The target is a DNA-binding response regulator from cyanobacteria (Cyanophyceae), possibly just one domain of it. Its site is mostly helical and mixes basic side chains with small polar ones and a tyrosine.

Target sequence: MKSNKTQQEFYCRDLRSNQYPFHLSHREQEVLKLLVEGHSNSEMATLLHLSVSTIKTYIRSLMNKFAVEHRIQIAVFAVRHQMVE

Starting antibody Fv: VH: EVQLQESGPSLVKPSQTLSLTCSVTGDSVTSNLRSWIRKFPGNKLEYMGYIDDDGDIYYHPSLKSRISITRDTSKNQYYLQLNSVTTEDTATYYCARGDMDYWGQGTSVTVSS VL: DIVLTQSPATLSVTPGDSVSLSCRASQSVEDHLHWYQQKSHESPRLLIKYATTRQSGIPSRFSGSGSGTDFTLSINSVETEDFGMYFCQQDLGDAYTFGGGTKLEIK

The two are predicted to dock like this:
Amino acid sequence: MKSNKTQQEFYCRDLRSNQYPFHLSHREQEVLKLLVEGHSNSEMATLLHLSVSTIKTYIRSLMNKFAVEHRIQIAVFAVRHQMVE
Amino acid sequence: EVQLQESGPSLVKPSQTLSLTCSVTGDSVTSNLRSWIRKFPGNKLEYMGYIDDDGDIYYHPSLKSRISITRDTSKNQYYLQLNSVTTEDTATYYCARGDMDYWGQGTSVTVSS
Amino acid sequence: DIVLTQSPATLSVTPGDSVSLSCRASQSVEDHLHWYQQKSHESPRLLIKYATTRQSGIPSRFSGSGSGTDFTLSINSVETEDFGMYFCQQDLGDAYTFGGGTKLEIK
């Protein structure tokens, strides 16, 4: 069984369907971009003019929507699905 | 299977500290955010606070001076302390996971002389 | 605090009716609005997360709509097991808050 081909095929099919089981708000998209760029919660709070508590709320929303359990997996998901540049 | 179970006293006297335990099975207490919620007589719900997977804490502003949420990873438990209780703290107390997809069954607490 | 106002307070229906429950926020919560059901002597159950996303295991007769300040939970063809309390909840503001609830009861 070719695991790399199978995983790549599912990944491409997901992108081509233009349908994800979730919708990201404008703020979630902004947080996602900064998270992938490696910013801390405090840095994101400063850059977006939000409290650190609000940043954590958005990060938790991203984990839930991507069905992942850890912050690093948000970045991995976003890069693999080409959701960020 | 993930399960949460509240335990603690059902009766507390005014001015004392209410202490509750949430026992977690099927999951690590550090794998997700852990919440306390209460339901007053009359069906009003109040979100009290959380301790997240990093150990960071949030408290509802109205409770911030009286509330403490802690955890013990070796026992897979987390705790609520509410100081200086009054009869207004009579409620059913729930522990819940994360985005509140798993809830304990609730424990009824009465604050009375 | 962001106040969530649910209406009506009570909704009396016959099984088979379709109903809509309203939740209005005092300021925008974007899509950070969630719906819970609580039956007598049970813990709350998450029905809809992020305004529109049905939780796994929730029947398709439940649906959510809205964004910003106006939100609706719809139940197509109410079943006898649906009677109970329904709460909306937001987690965008600094203080997470619940609505006052709507009681769905048999007519």
């Amino acid at each position: 069984m070719k695991s790399n081909k199978t995983q790549q095929e599912f990944y491409c099919r997901d992108l081509r369907s233009n349908q994800y089981p979730f919708h990201l708000s404008h703020r979630e998209q902004e947080v996602l971009k900064l998270l992938v760029e490696g910013h801390s919660n405090s840095e994101m709070a400063t850059l977006l003019h939000l409290s650190v508590s609000t940043i954590k709320t958005y990060i938790r929303s991203l984990m839930n929507k991507f069905a992942v359990e850890h912050r690093i997996q948000i970045a991995v998901f976003a890069v693999r699905h080409q959701m960020v540049e | 299977e993930v399960q949460l179970q509240e335990s603690g006293p059902s009766l507390v006297k005014p001015s004392q500290t209410l202490s509750l335990t949430c026992s977690v099975t099927g999951d690590s207490v550090t794998s997700n955010l852990r919440s306390w919620i209460r339901k007053f007589p009359g069906n009003k719900l109040e979100y009290m606070g959380y301790i997240d997977d990093d150990g960071d804490i949030y408290y509802h502003p109205s409770l911030k001076s009286r509330i403490s949420i802690t955890r013990d990873t070796s026992k897979n438990q987390y705790y609520l302390q509410l100081n200086s209780v009054t009869t207004e703290d009579t409620a059913t107390y729930y522990c819940a996971r994360g985005d509140m997809d798993y809830w304990g069954q609730g424990t009824s607490v009465t604050v009375s002389s | 605090d962001i106040v969530l106002t649910q209406s009506p307070a009570t909704l009396s229906v016959t099984p088979g009716d379709s109903v809509s429950l309203s939740c209005r926020a005092s300021q925008s919560v974007e899509d950070h609005l969630h719906w819970y059901q609580q039956k007598s002597h049970e813990s709350p159950r998450l029905l809809i997360k992020y305004a529109t996303t049905r939780q796994s295991g929730i029947p398709s007769r439940f649906s959510g709509s809205g964004s910003g300040t106006d939100f609706t939970l719809s139940i197509n063809s109410v079943e006898t097991e649906d009677f109970g309390m329904y709460f909306c909840q937001q987690d965008l503001g600094d203080a997470y808050t619940f609505g006052g609830g709507t009681k769905l009861e048999i007519k």

All structures and binding effects here came from computation, not experiment. Numbering is sequential along each chain rather than by an antibody scheme.

In the starting model, the heavy chain faced the target's Lys56, Arg60 and Asn64, while the light chain covered its Glu28, Thr57, Tyr58, Ser61, Asn64 and Lys65. Each mutant was built on the running best and compared with it.

## Mutant 1: light E30M

Introduced into the starting design, light E30M was a large setback for predicted binding. In CDR-L1, Glu30 had hydrogen-bonded to the target's Tyr58, and the mutant could not be placed reliably. Methionine is a much poorer hydrogen-bond acceptor than a carboxylate, which may explain the loss.

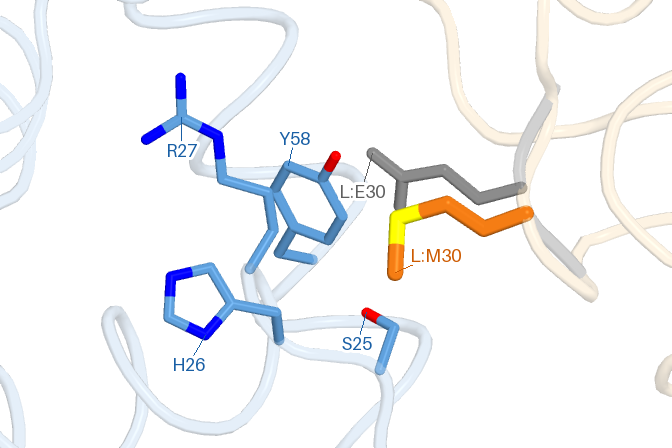
Light E30M overlaid on the earlier pose near target Ser25, His26, Arg27 and Tyr58, with the old side chain gray, the new one orange and the target blue. Throughout, dashed lines are the polar contacts of just the one model drawn; the description keeps to bonds found in a majority of the models.

## Mutant 2: light Y96R

Light Y96R stabilized the modelled complex and became the running best. Tyr96 in CDR-L3 had hydrogen-bonded to the target's Thr57, whereas Arg96 sat near the target's Arg60. Neighbouring positive charges should repel, so these contacts don't explain the gain. The pose also shifted, and the benefit may have come from that.

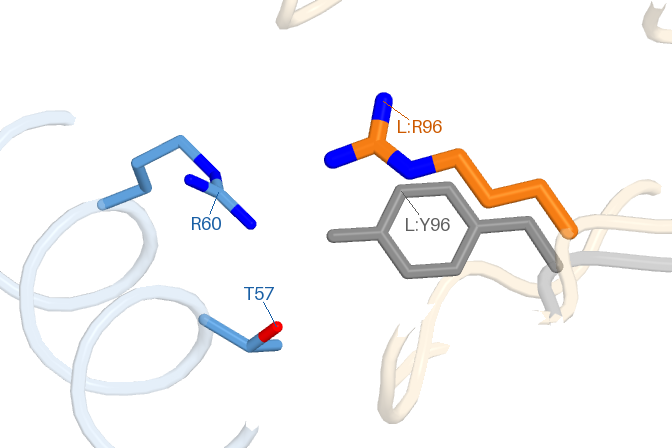
Light Y96R with target Thr57 and Arg60.

## Mutant 3: heavy L33F

Heavy L33F left predicted binding about where it was and was not kept. Leu33 in CDR-H1 had rested against the target's Arg60, while the bulkier phenylalanine found no stable partner. The close approach of light Arg96 to Arg60 also disappeared, so lost packing and relieved repulsion may have cancelled out.

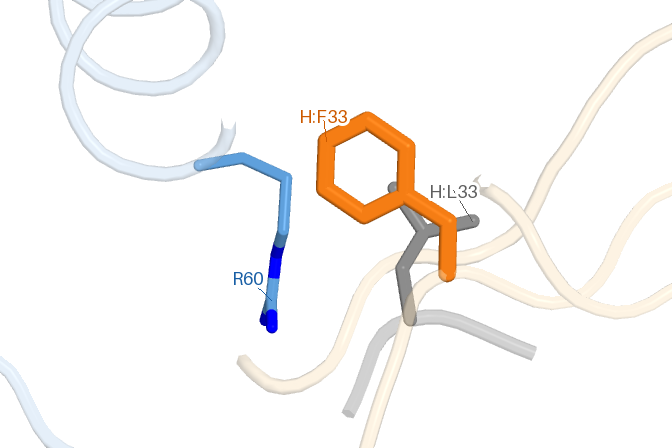
Heavy L33F beside target Arg60.

## Mutant 4: light Y50G

With light Y50G in place, the antibody was predicted to bind far worse. The CDR-L2 tyrosine had lain across the target's Ser61, Asn64 and Lys65, and with glycine no dependable pose emerged. Removing the ring probably took away a broad packing surface against this helix.

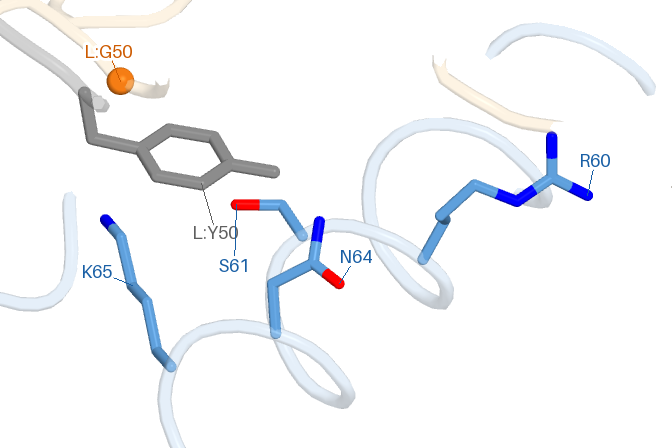
Light Y50G with target Arg60, Ser61, Asn64 and Lys65.

## Mutant 5: heavy D54Y

Heavy D54Y came out as strongly affinity-lowering in the prediction. In the running best, this CDR-H2 aspartate formed a salt bridge with the target's Lys56. The mutant's position was uncertain, but a large neutral ring would be a poor substitute for a compact negative charge beside lysine.

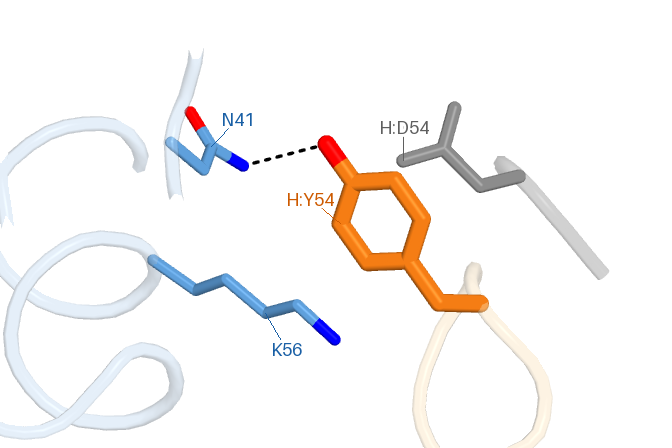
Heavy D54Y with target Asn41 and Lys56.

## Mutant 6: light D94S

Light D94S was a major setback for computed binding. Asp94 in CDR-L3 had hydrogen-bonded to the target's Ser53, and the serine version gave no trustworthy complex. Serine can hydrogen-bond too, so aspartate's extra reach or its charge may have been what counted.

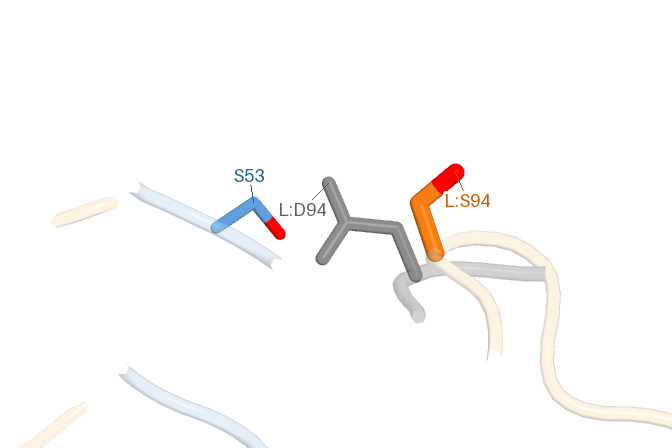
Light D94S overlaid on the earlier pose near target Ser53.

## Mutant 7: heavy Y50E, heavy D56F, light D31G, light D94L

Together, heavy Y50E, heavy D56F, light D31G and light D94L severely destabilized the modelled complex, leaving no credible pose. Heavy Tyr50 had only grazed the target's Ser53, to which light Asp94 had hydrogen-bonded. Heavy Asp56 had paired with the target's Lys56, and light Asp31 with its Lys65, despite lying near the like-charged Glu28. Stripping out these carboxylates was a plausible cause, but no single replacement could be blamed.

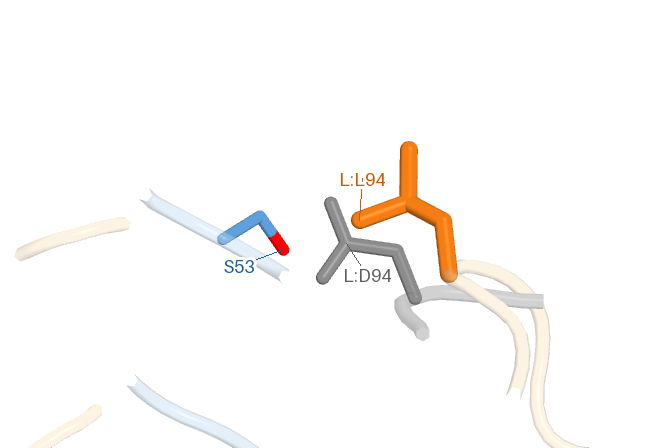
Light D94L overlaid on the earlier pose near target Ser53.

## Mutant 8: light H32N

Light H32N badly impaired predicted binding. The CDR-L1 histidine had packed against the target's Tyr58, and with asparagine the docking became unreliable. An amide retains some of histidine's hydrogen-bonding ability but lacks its ring, suggesting that the flat surface against the tyrosine mattered.

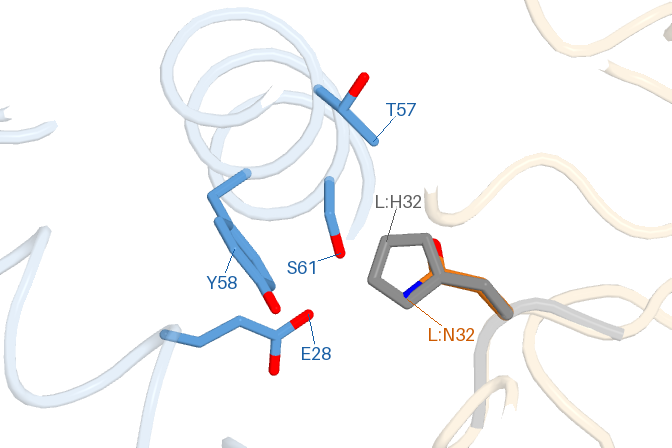
Light H32N with target Glu28, Thr57, Tyr58 and Ser61.

## Mutant 9: heavy D52N

With heavy D52N, the antibody was expected to bind much more weakly. Asp52 in CDR-H2 had been salt-bridged to the target's Lys56, and the mutant did not settle into a convincing pose. Asparagine has almost the same shape, which pointed to the negative charge as the important feature.

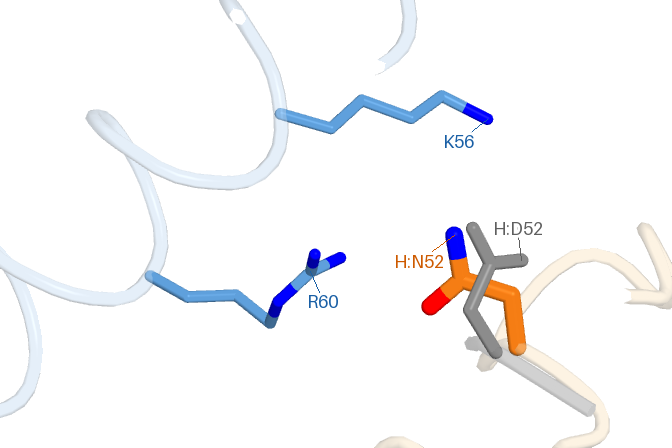
Heavy D52N overlaid on the earlier pose near target Lys56 and Arg60.

## Mutant 10: heavy Y58L

Heavy Y58L was predicted to enhance affinity and became the running best. This CDR-H2 tyrosine had made no lasting contact, and leucine only brushed the target's Ser53. The smaller side chain may have fitted the rim more easily, though so faint a contact hardly explains the gain.

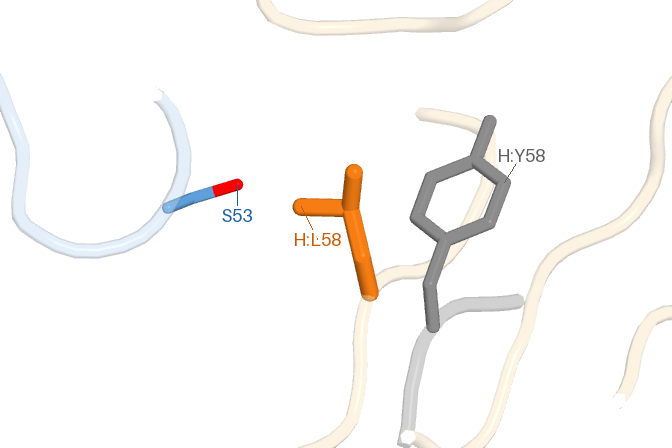
Heavy Y58L beside target Ser53.

## Mutant 11: heavy L33F, heavy I57T, heavy M100L, light T52S

Introduced together, heavy L33F, heavy I57T, heavy M100L and light T52S improved predicted binding, and all were carried forward. Heavy position 33 switched from the target's Arg60 to its Lys56, whose long hydrocarbon stem can support a ring. The other replacements, in CDR-H2, CDR-H3 and CDR-L2, had no persistent target contact before or after.

Meanwhile, light Arg96 traded its proximity to the target's Arg60 for a hydrogen bond to Thr57. That may have helped, but the credit belonged to the set, especially as L33F alone had been neutral on an earlier background.

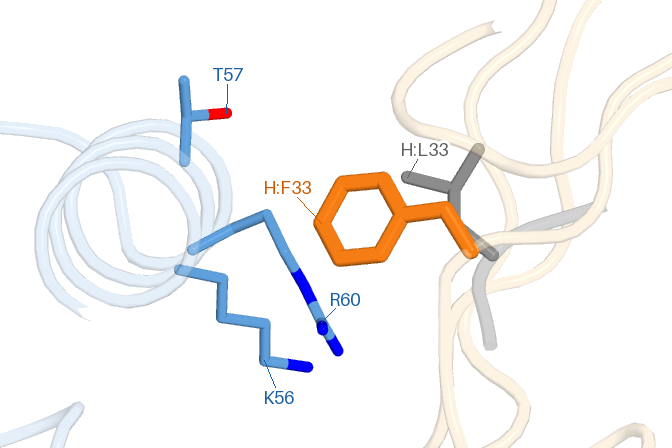
Heavy L33F with target Lys56, Thr57 and Arg60.

## Mutant 12: heavy D101E

Heavy D101E left the modelled complex about as stable and was not retained. Neither acid at this CDR-H3 position engaged the target steadily. Heavy Asp99 lost its hydrogen bond to the target's Asn64, apparently at little cost.

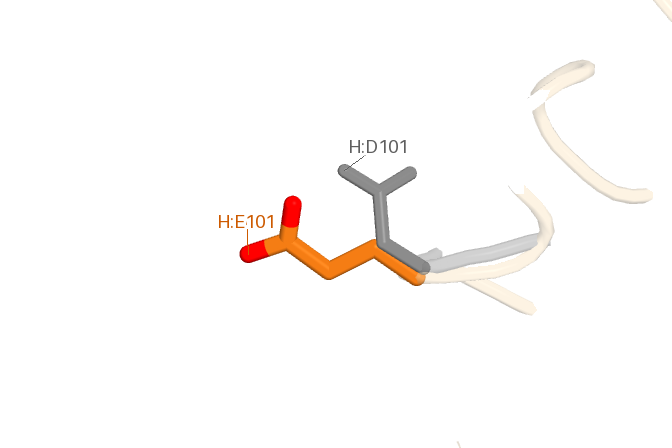
Heavy D101E, with no target residue near enough to draw.

## Mutant 13: heavy F33E

Heavy F33E impaired predicted binding, so phenylalanine stayed. Packing against the target's Lys56 gave way to packing and a salt bridge with its Arg60. Heavy Asp99 also paired with Arg60, while light Arg96 lost its hydrogen bond to the target's Thr57. That loss, or the cost of crowding another acid into the interface, may have outweighed the new ion pairs.

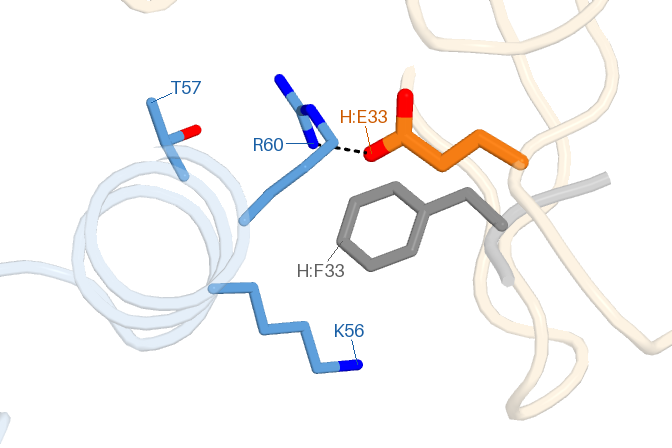
Heavy F33E with target Lys56, Thr57 and Arg60.

## Mutant 14: heavy F33N

With heavy F33N, expected binding was about the same, and the running best stood. Asparagine gave up the packing on the target's Lys56 and just skimmed Arg60. The ring therefore seemed dispensable, and glutamate's penalty probably reflected more than its removal.

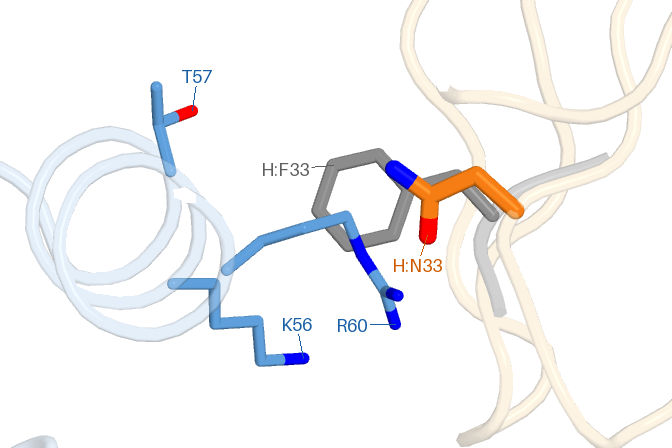
Heavy F33N with target Lys56, Thr57 and Arg60.

## Mutant 15: heavy F33Q, heavy D52Q, light H32Y, light D91S

The combination of heavy F33Q, heavy D52Q, light H32Y and light D91S sharply lowered predicted affinity, and no reliable complex was found. Heavy Phe33 and Asp52 had both engaged the target's Lys56. Light His32 had hydrogen-bonded to its Glu28 and leaned on its Tyr58, while light Asp91 had lightly touched Thr57. Neutralizing Asp52 was a likely contributor, given D52N, but the effects could not be separated.

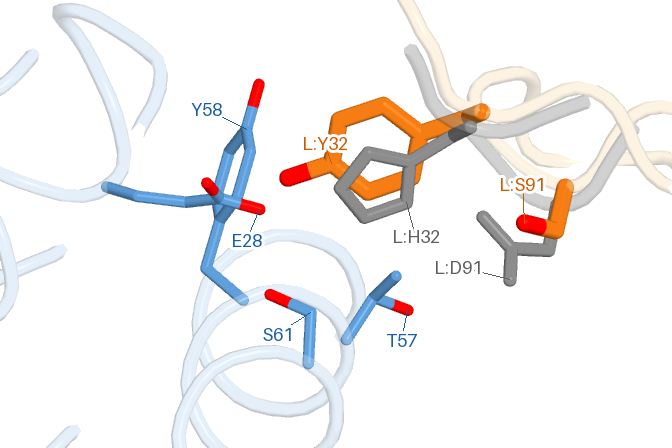
Light H32Y and light D91S overlaid on the earlier pose near target Glu28, Thr57, Tyr58 and Ser61.

## Mutant 16: heavy D99I

Heavy D99I was an improvement for computed binding and became the running best. Asp99 in CDR-H3 had packed against the target's Arg60 and hydrogen-bonded to its Asn64, whereas isoleucine made only glancing contact with Asn64. The contacts alone don't account for this. Possibly the aspartate's interactions had not repaid the cost of pulling its charge out of water.

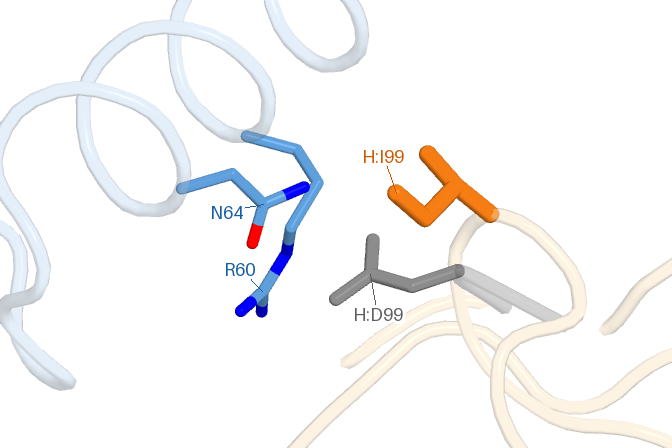
Heavy D99I with target Arg60 and Asn64.

## Mutant 17: light D91E

Light D91E left the predicted stability essentially unchanged and was not adopted. The longer side chain turned a marginal CDR-L3 contact with the target's Thr57 into packing. The charge was the same, and the closer contact seemed to add little.

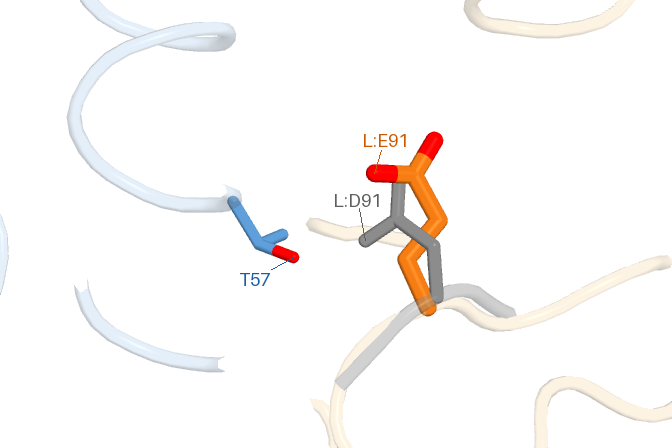
Light D91E beside target Thr57.

## Mutant 18: heavy D56T

Heavy D56T weakened predicted binding and was dropped. In CDR-H2, threonine still hydrogen-bonded to the target's Lys56, but aspartate's salt bridge was gone. A neutral hydroxyl appeared to be only a partial substitute for the charge.

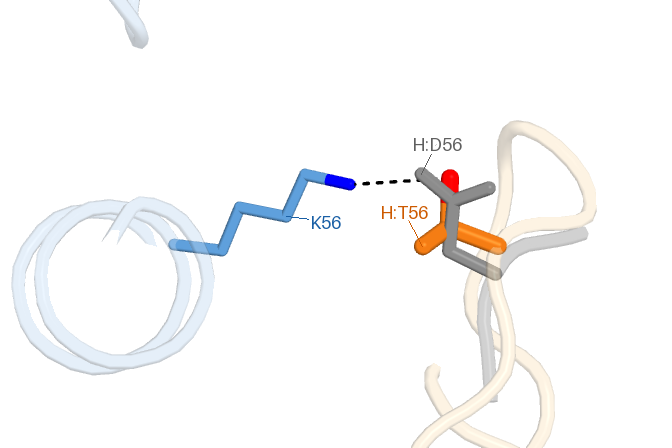
Heavy D56T beside target Lys56.

## The overall best

Mutant 16 was the best design, with a confidently modelled interface and far better predicted binding than the start. It carried heavy L33F, I57T, Y58L, D99I and M100L, plus light T52S and Y96R.

Final sequence: VH: EVQLQESGPSLVKPSQTLSLTCSVTGDSVTSNFRSWIRKFPGNKLEYMGYIDDDGDTLYHPSLKSRISITRDTSKNQYYLQLNSVTTEDTATYYCARGILDYWGQGTSVTVSS VL: DIVLTQSPATLSVTPGDSVSLSCRASQSVEDHLHWYQQKSHESPRLLIKYASTRQSGIPSRFSGSGSGTDFTLSINSVETEDFGMYFCQQDLGDARTFGGGTKLEIK

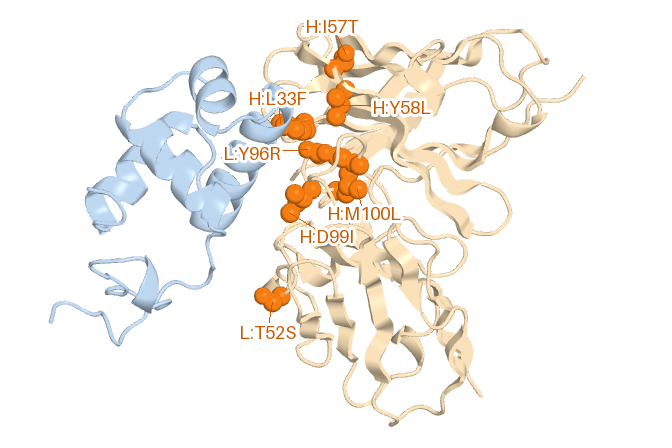
The final complex, with the target pale blue, the antibody pale orange and side chains that differ from the start as orange spheres.

## What this target wants

The predictions favored negative charge around the target's Lys56, supplied by heavy Asp52, Asp54 and Asp56. Neutral replacements lowered predicted binding at each, even when shape or a hydrogen bond survived. In the final model, the target's Arg60 was held by heavy Asp53, Asn32 and the Ser31 backbone, none of which was varied.

On the light chain, they favored a carboxylate at 30 and histidine's ring at 32 against the target's Tyr58, with tyrosine at 50 across its Ser61, Asn64 and Lys65. Light Asp94 was worth keeping, although its hydrogen bond to Ser53 was not among the final contacts. Arginine was preferred to tyrosine at light 96, ultimately bonding to the target's Thr57. Light Asp31 and Leu92 also made contact but were never tested alone.

Elsewhere, the models preferred aliphatic side chains at heavy 58 and 99, and accepted leucine, phenylalanine or asparagine at heavy 33. They argued against neutralizing the acids around Lys56, removing the light-chain rings at 32 and 50, or adding acid simply because the site is basic: glutamate at heavy 33 gained a salt bridge and still lowered predicted binding.